# Fitting a nanobody to a bromodomain, mutation by mutation

A patch of protein that mixes greasy side chains, acidic groups and exposed backbone poses an awkward chemical problem. A binder gains by covering the hydrophobic parts, but pays for every polar group it takes out of water and leaves without a partner. The target here, a bromodomain-containing protein, presented such a patch across its loops and helices.

Target sequence: MPSRLVVHLLPVLLTTLHLLQANGESPRKKLQRSHRIILMEMESHDDAWPFLEPVNPRLVLGYRKIVKNPMDFLTMREKLLRGGYCSCDEFAADAQLVFDNCQLFNEDTSAVGMAGHSMRKFFESRWLDG

Starting nanobody (VHH): EVQLLESGGGEVQPGGSLRLSCAASGFTFSTYWMSWYRQAPGKQREWVSTISTDGSTHYAESVKGRFTISRDNAKNTLYLQMSSLRAEDTAVYYCAKGKPEGYPYLGSSRDYDYWGQGTLVTVKP

All structures and changes in binding were computed, and none was checked by experiment. Residues are numbered sequentially along each chain, without an antibody numbering scheme, and each variant was made from the best design so far.

## Y103W/S109H

Consider Y103W/S109H, both in the binder's CDR3 loop: predicted affinity fell relative to the starting design. Tyr103 had packed against target Leu59 and Val60 and hydrogen-bonded to the Leu59 backbone. Tryptophan lost that bond and lay against target Val55, Asn56 and Val60, while His109 still bonded to target Glu107. The missing hydroxyl may have mattered, but neither mutation was tested alone.

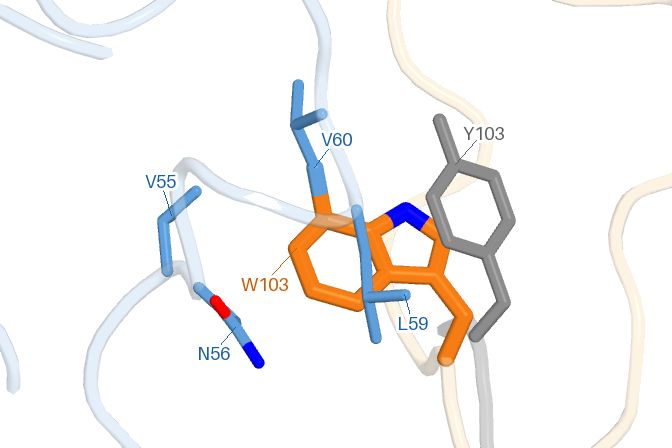
Y103W, with the old side chain in gray, the new one in orange, and target Val55, Asn56, Leu59 and Val60 in blue. Each close-up shows one of several predicted models, with close polar atoms joined by dashes; the text follows the consensus of the predictions, so the two can differ.

## Y105V/S109L

The complex bearing Y105V/S109L was predicted to be looser than the starting one. Binder Tyr105 had nestled among target Val55, Val60, Tyr63, Phe105, Asn106 and Val112, whereas valine only grazed Trp49 and Val112. Leu109 kept the backbone bond to target Glu107, so an underfilled hydrophobic pocket seemed the likelier cause.

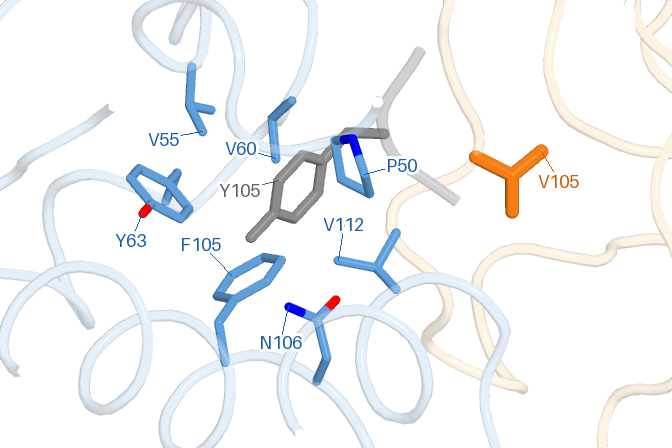
Y105V among target Val55, Val60, Tyr63, Phe105, Asn106 and Val112.

## P104T/S108R

Adding P104T/S108R to CDR3 was expected to tighten binding, and both mutations were carried forward. Pro104 had brushed target Trp49, while threonine made no lasting contact. Arg108 traded serine's hydrogen bond to target Glu107 for packing against target Phe105 and Glu107. A positive charge near an acid could have helped, as could freeing the loop from proline's constraint.

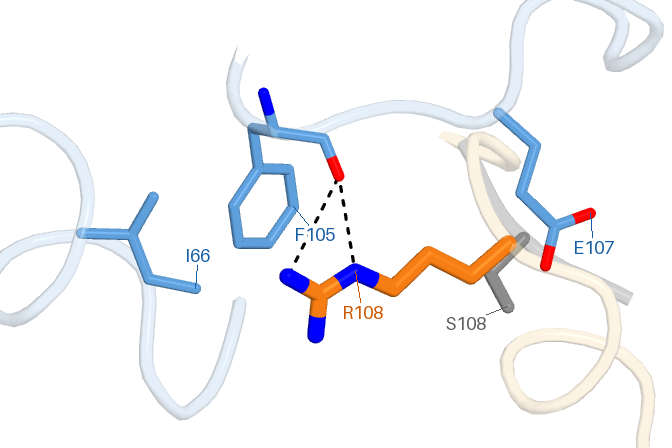
S108R beside target Ile66, Phe105 and Glu107.

## W33Y/Y105I

In the W33Y/Y105I variant, the binder's predicted hold was far weaker than in the best design so far. Trp33 in CDR1 had rested on target Trp49, and Tyr105 on target Pro50, Val55 and Val112. The variant could not be placed reliably, so its contacts were unknown, though shrinking both aromatic residues plausibly removed useful packing.

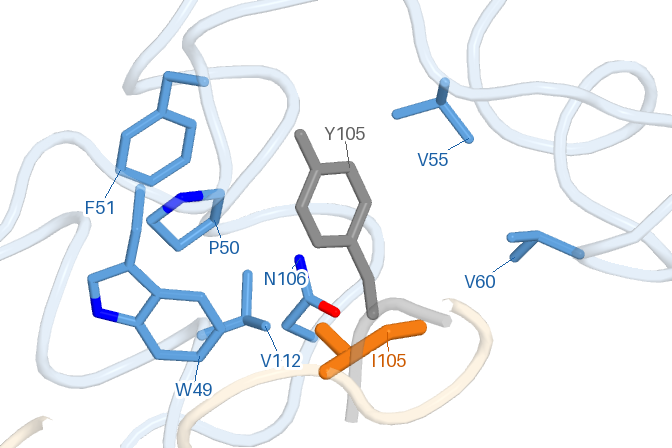
Y105I laid onto the earlier design's pose, near target Trp49, Pro50, Val55 and Val112.

## L106T

With L106T in CDR3, computed affinity was lowered. Leucine had lightly touched target Ser110, Ala111 and Val112, and threonine made similarly faint contact with Asn106 and Val112. Binder Gly107 gained a backbone hydrogen bond to target Asn106, so the contacts did not readily explain the loss.

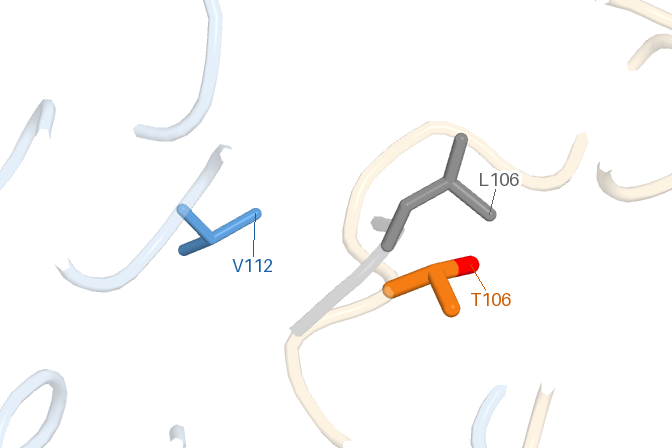
L106T next to target Val112.

## T31S

The modelled complex with T31S was about as tight as before, and the mutation was not kept. Neither residue at this CDR1 position made steady contact with the target, which probably left threonine's extra methyl group with little to do.

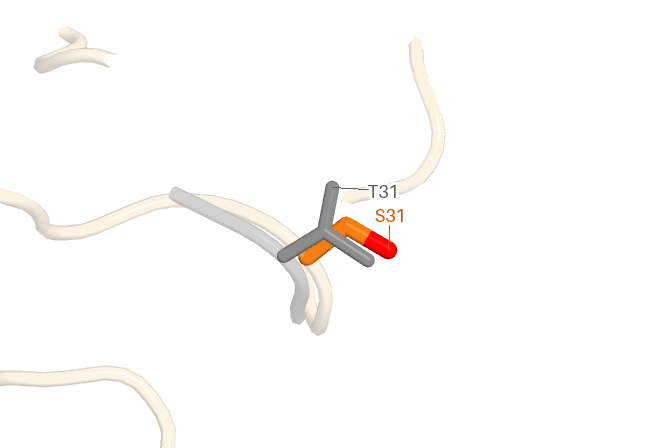
T31S, with no target residue close enough to be drawn.

## L106M/Y112H

Introducing L106M/Y112H was predicted to weaken binding greatly. Methionine skimmed the same target residues as leucine, while histidine, further along CDR3, lost binder Tyr112's slight touch on target Ala111. Such small contact changes did not account for so large a drop.

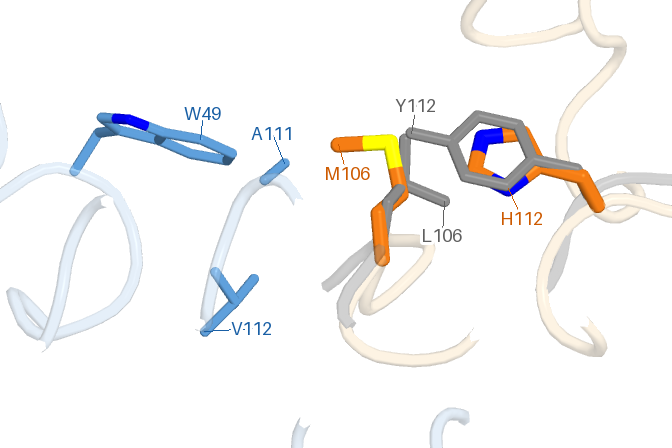
L106M/Y112H near target Trp49, Ala111 and Val112.

## L106F

In the L106F variant, the computed hold on the target was weaker. Phenylalanine packed against target Val112, but its neighbours paid: binder Tyr105 left target Val55, and binder Gly107 and Ser109 lost hydrogen bonds to target Ser110 and Glu107, respectively. The ring apparently made room by displacing the loop.

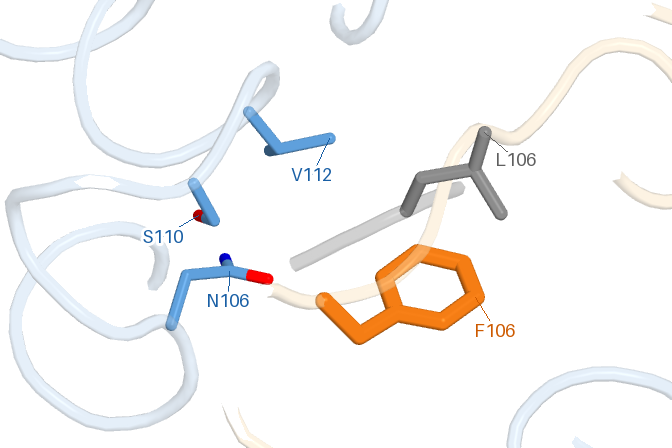
L106F beside target Asn106, Ser110 and Val112.

## L106G

Consider L106G: predicted affinity dropped far below that of the best design so far. As with threonine, the residue only grazed target Asn106 and Val112, and binder Gly107 gained a backbone bond to Asn106. Since both smaller and bulkier replacements had fared worse, leucine may have been shaping the loop, a job for which flexible glycine is poorly suited.

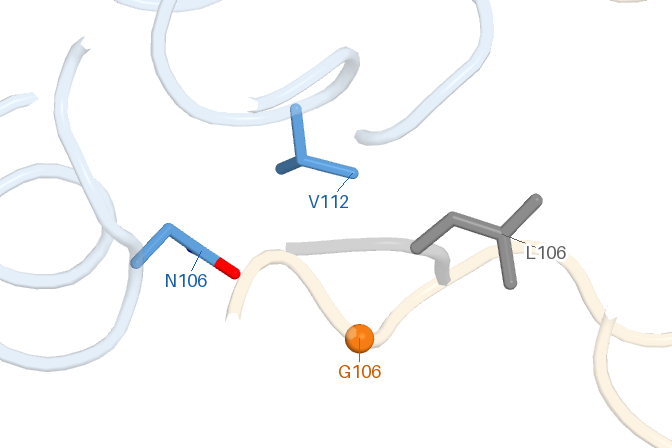
L106G near target Asn106 and Val112.

## P100Y

The complex bearing P100Y was predicted to be tighter, and this CDR3 mutation joined P104T/S108R. Proline had made no steady contact, and tyrosine just reached target Leu59. That touch seemed a thin explanation, so a change in loop conformation may have contributed. In the new design, the backbone of binder Leu106 hydrogen-bonded to those of target Ala111 and Val112.

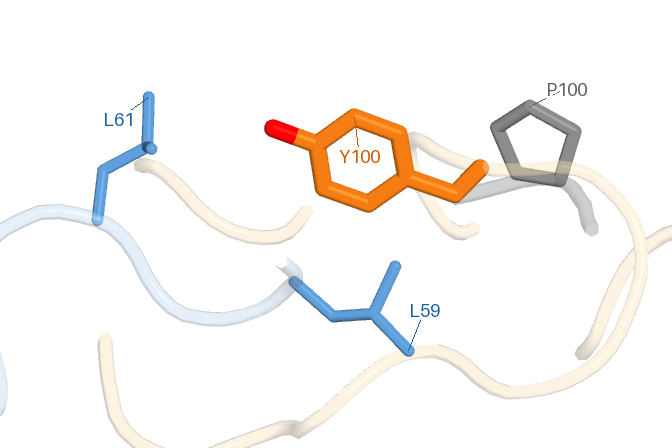
P100Y beside target Leu59 and Leu61.

## H58W/G107V

Adding H58W/G107V was expected to make binding far weaker. His58 in CDR2 had packed against and hydrogen-bonded to target Trp49, and the Gly107 backbone had bonded to target Glu107 and Ser110. No trustworthy pose emerged for the variant. Valine may have crowded that close backbone approach, or tryptophan may have been too large beside Trp49.

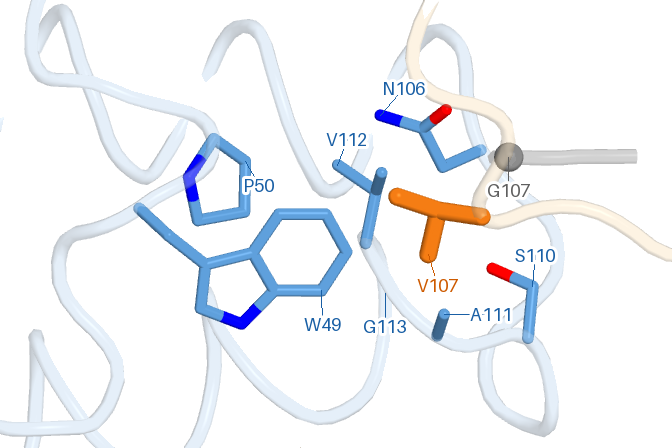
G107V laid onto the earlier design's pose, near target Asn106, Ser110, Ala111 and Val112.

## Y100W/R108W

In the Y100W/R108W variant, the modelled grip was much weaker. Trp100 packed against target Leu61, while Trp108 left arginine's contact with target Glu107 and lay against target Val55, Phe105, Asn106 and Val112. Binder Tyr105 lost its Phe105 contact and Asn106 hydrogen bond, and binder Trp33 came off target Trp49. Trp108 may have competed with Tyr105 for the same pocket.

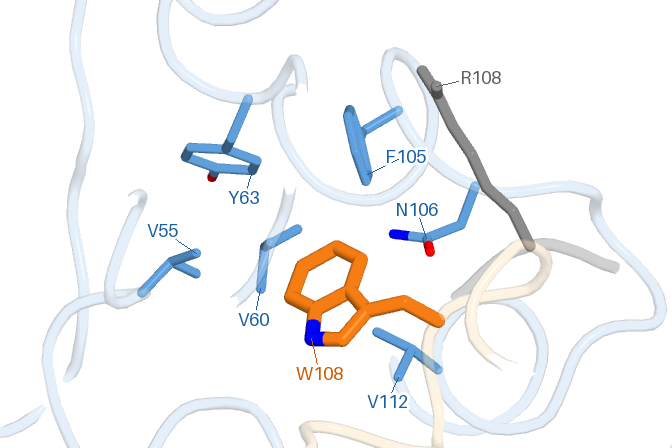
R108W, with the old binder laid onto the new pose, among target Val55, Phe105, Asn106 and Val112.

## H58Y/L106S

With H58Y/L106S, predicted affinity was sharply lowered. His58 had engaged target Trp49, and Leu106 had paired its backbone with target Ala111 and Val112, but the variant's placement was too uncertain to read. A cost from serine would fit the other replacements of Leu106, although H58Y could also have contributed.

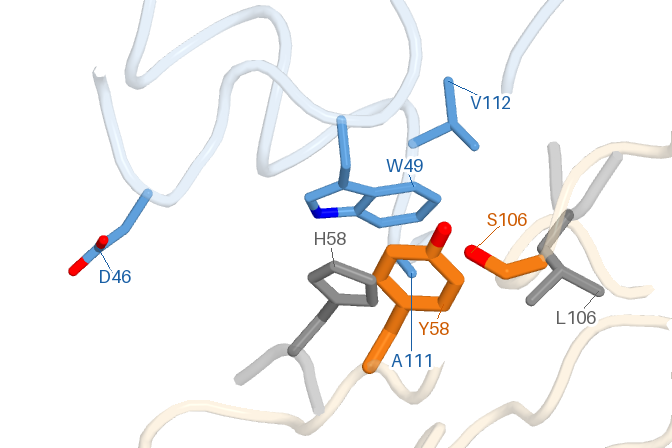
H58Y/L106S with target Asp46, Trp49, Ala111 and Val112.

## Y59V

The complex with Y59V in CDR2 was computed to be looser. Tyrosine had brushed target Asp47, while valine made no steady contact, and binder Lys64 switched its salt bridge from target Asp47 to Asp46. The ring may have helped position this stretch of the binder against the acidic loop.

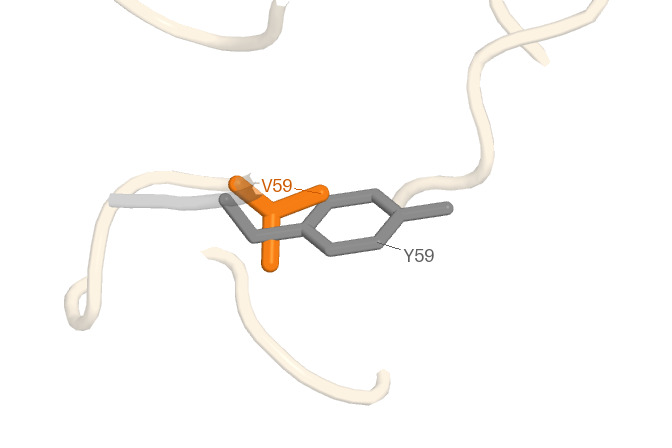
Y59V, with no target residue near enough to be shown.

## F29V/R108S

Adding F29V/R108S was predicted to tighten binding, and the pair was kept. Position 29 in CDR1 had no steady target contact before or after. The restored Ser108 packed against and hydrogen-bonded to target Glu107, while binder Ser109 lost a bond to that residue. Arginine was thus dispensable here, though the gain could not be assigned to either mutation.

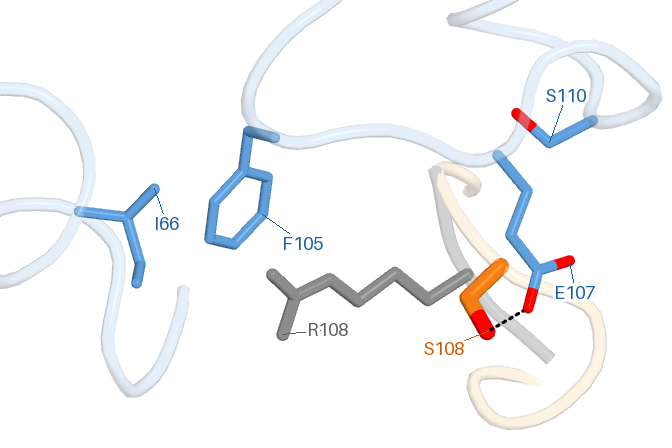
R108S beside target Ile66, Phe105, Glu107 and Ser110.

## Y105G

In the Y105G variant, the predicted hold was far weaker. Tyr105 had packed among target Val55, Val60, Phe105, Asn106 and Val112 and hydrogen-bonded to Asn106, whereas glycine scarcely reached Val60. This single mutation gave the clearest evidence for the tyrosine, whose ring and hydroxyl seemed to suit a greasy pocket with a polar spot.

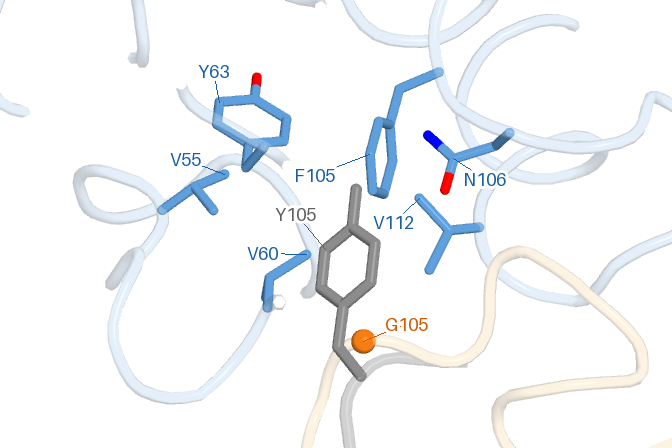
Y105G among target Val55, Val60, Tyr63, Phe105, Asn106 and Val112.

## L106F/G107E

Consider L106F/G107E: computed affinity fell far below that of the best design so far. Phe106 packed against target Val55 and Val112 but lost leucine's backbone bonds to Ala111 and Val112. The new glutamate made only glancing contacts and lost glycine's bonds to target Glu107 and Ser110. Binder Tyr105 also parted from target Phe105 and Asn106. Added bulk, perhaps with charge repulsion, probably pushed the loop out of register.

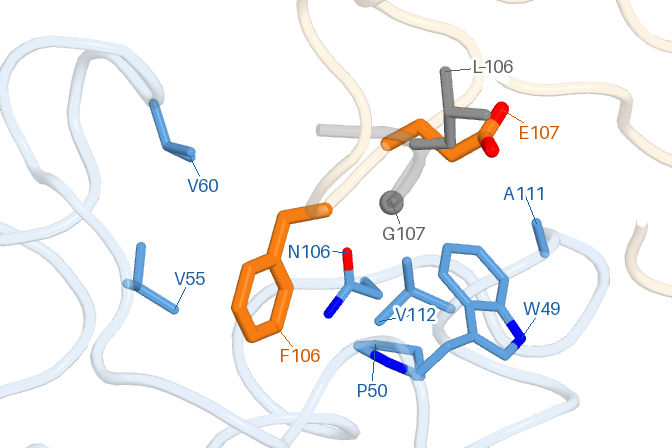
L106F/G107E, with the old binder laid onto the new pose, near target Val55, Asn106, Ala111 and Val112.

## What this target wants from a binder

The best design overall carried F29V/P100Y/P104T, with position 108 back at serine. It was predicted to bind far better than the start, and its interface was modelled with confidence.

Final sequence: EVQLLESGGGEVQPGGSLRLSCAASGFTVSTYWMSWYRQAPGKQREWVSTISTDGSTHYAESVKGRFTISRDNAKNTLYLQMSSLRAEDTAVYYCAKGKYEGYTYLGSSRDYDYWGQGTLVTVKP

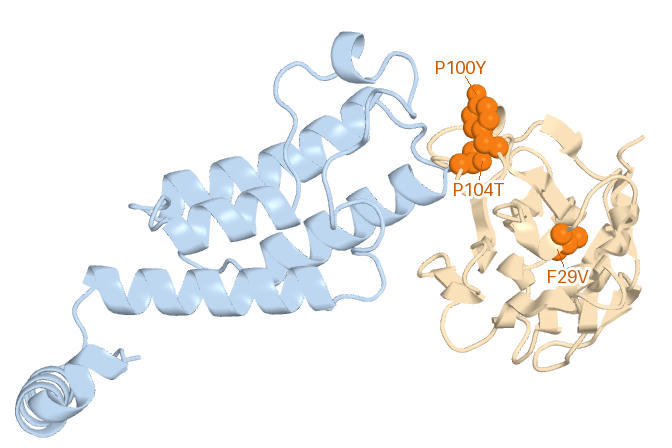
The final complex, with the target in pale blue, the binder in pale orange and the F29V/P100Y/P104T side chains as orange spheres.

The predictions favored a CDR3 that filled the target's pocket and paired with the backbone beside it. That meant tyrosine at binder position 105, leucine at 106 against target Ala111 and Val112, and glycine at 107 for a close approach to target Glu107 and Ser110. Small, polar serines at 108 and 109 were enough to bond to target Glu107.

Outside CDR3, the favored design kept the rings of Trp33 and His58 on target Trp49, along with Tyr59 and the Lys64 salt bridge to target Asp47. Framework residues Gln44 to Trp47 lay against the target around Thr109 and Met114, although they were never varied.

The predictions argued against shrinking binder Tyr105 or replacing Leu106 and, from paired mutations only, against enlarging Gly107 or placing tryptophan at 108. The retained mutations all sat at positions with little or no target contact, and two removed CDR3 prolines. The favored approach was to preserve the residues that already fitted and vary those that may set the shape of the loops.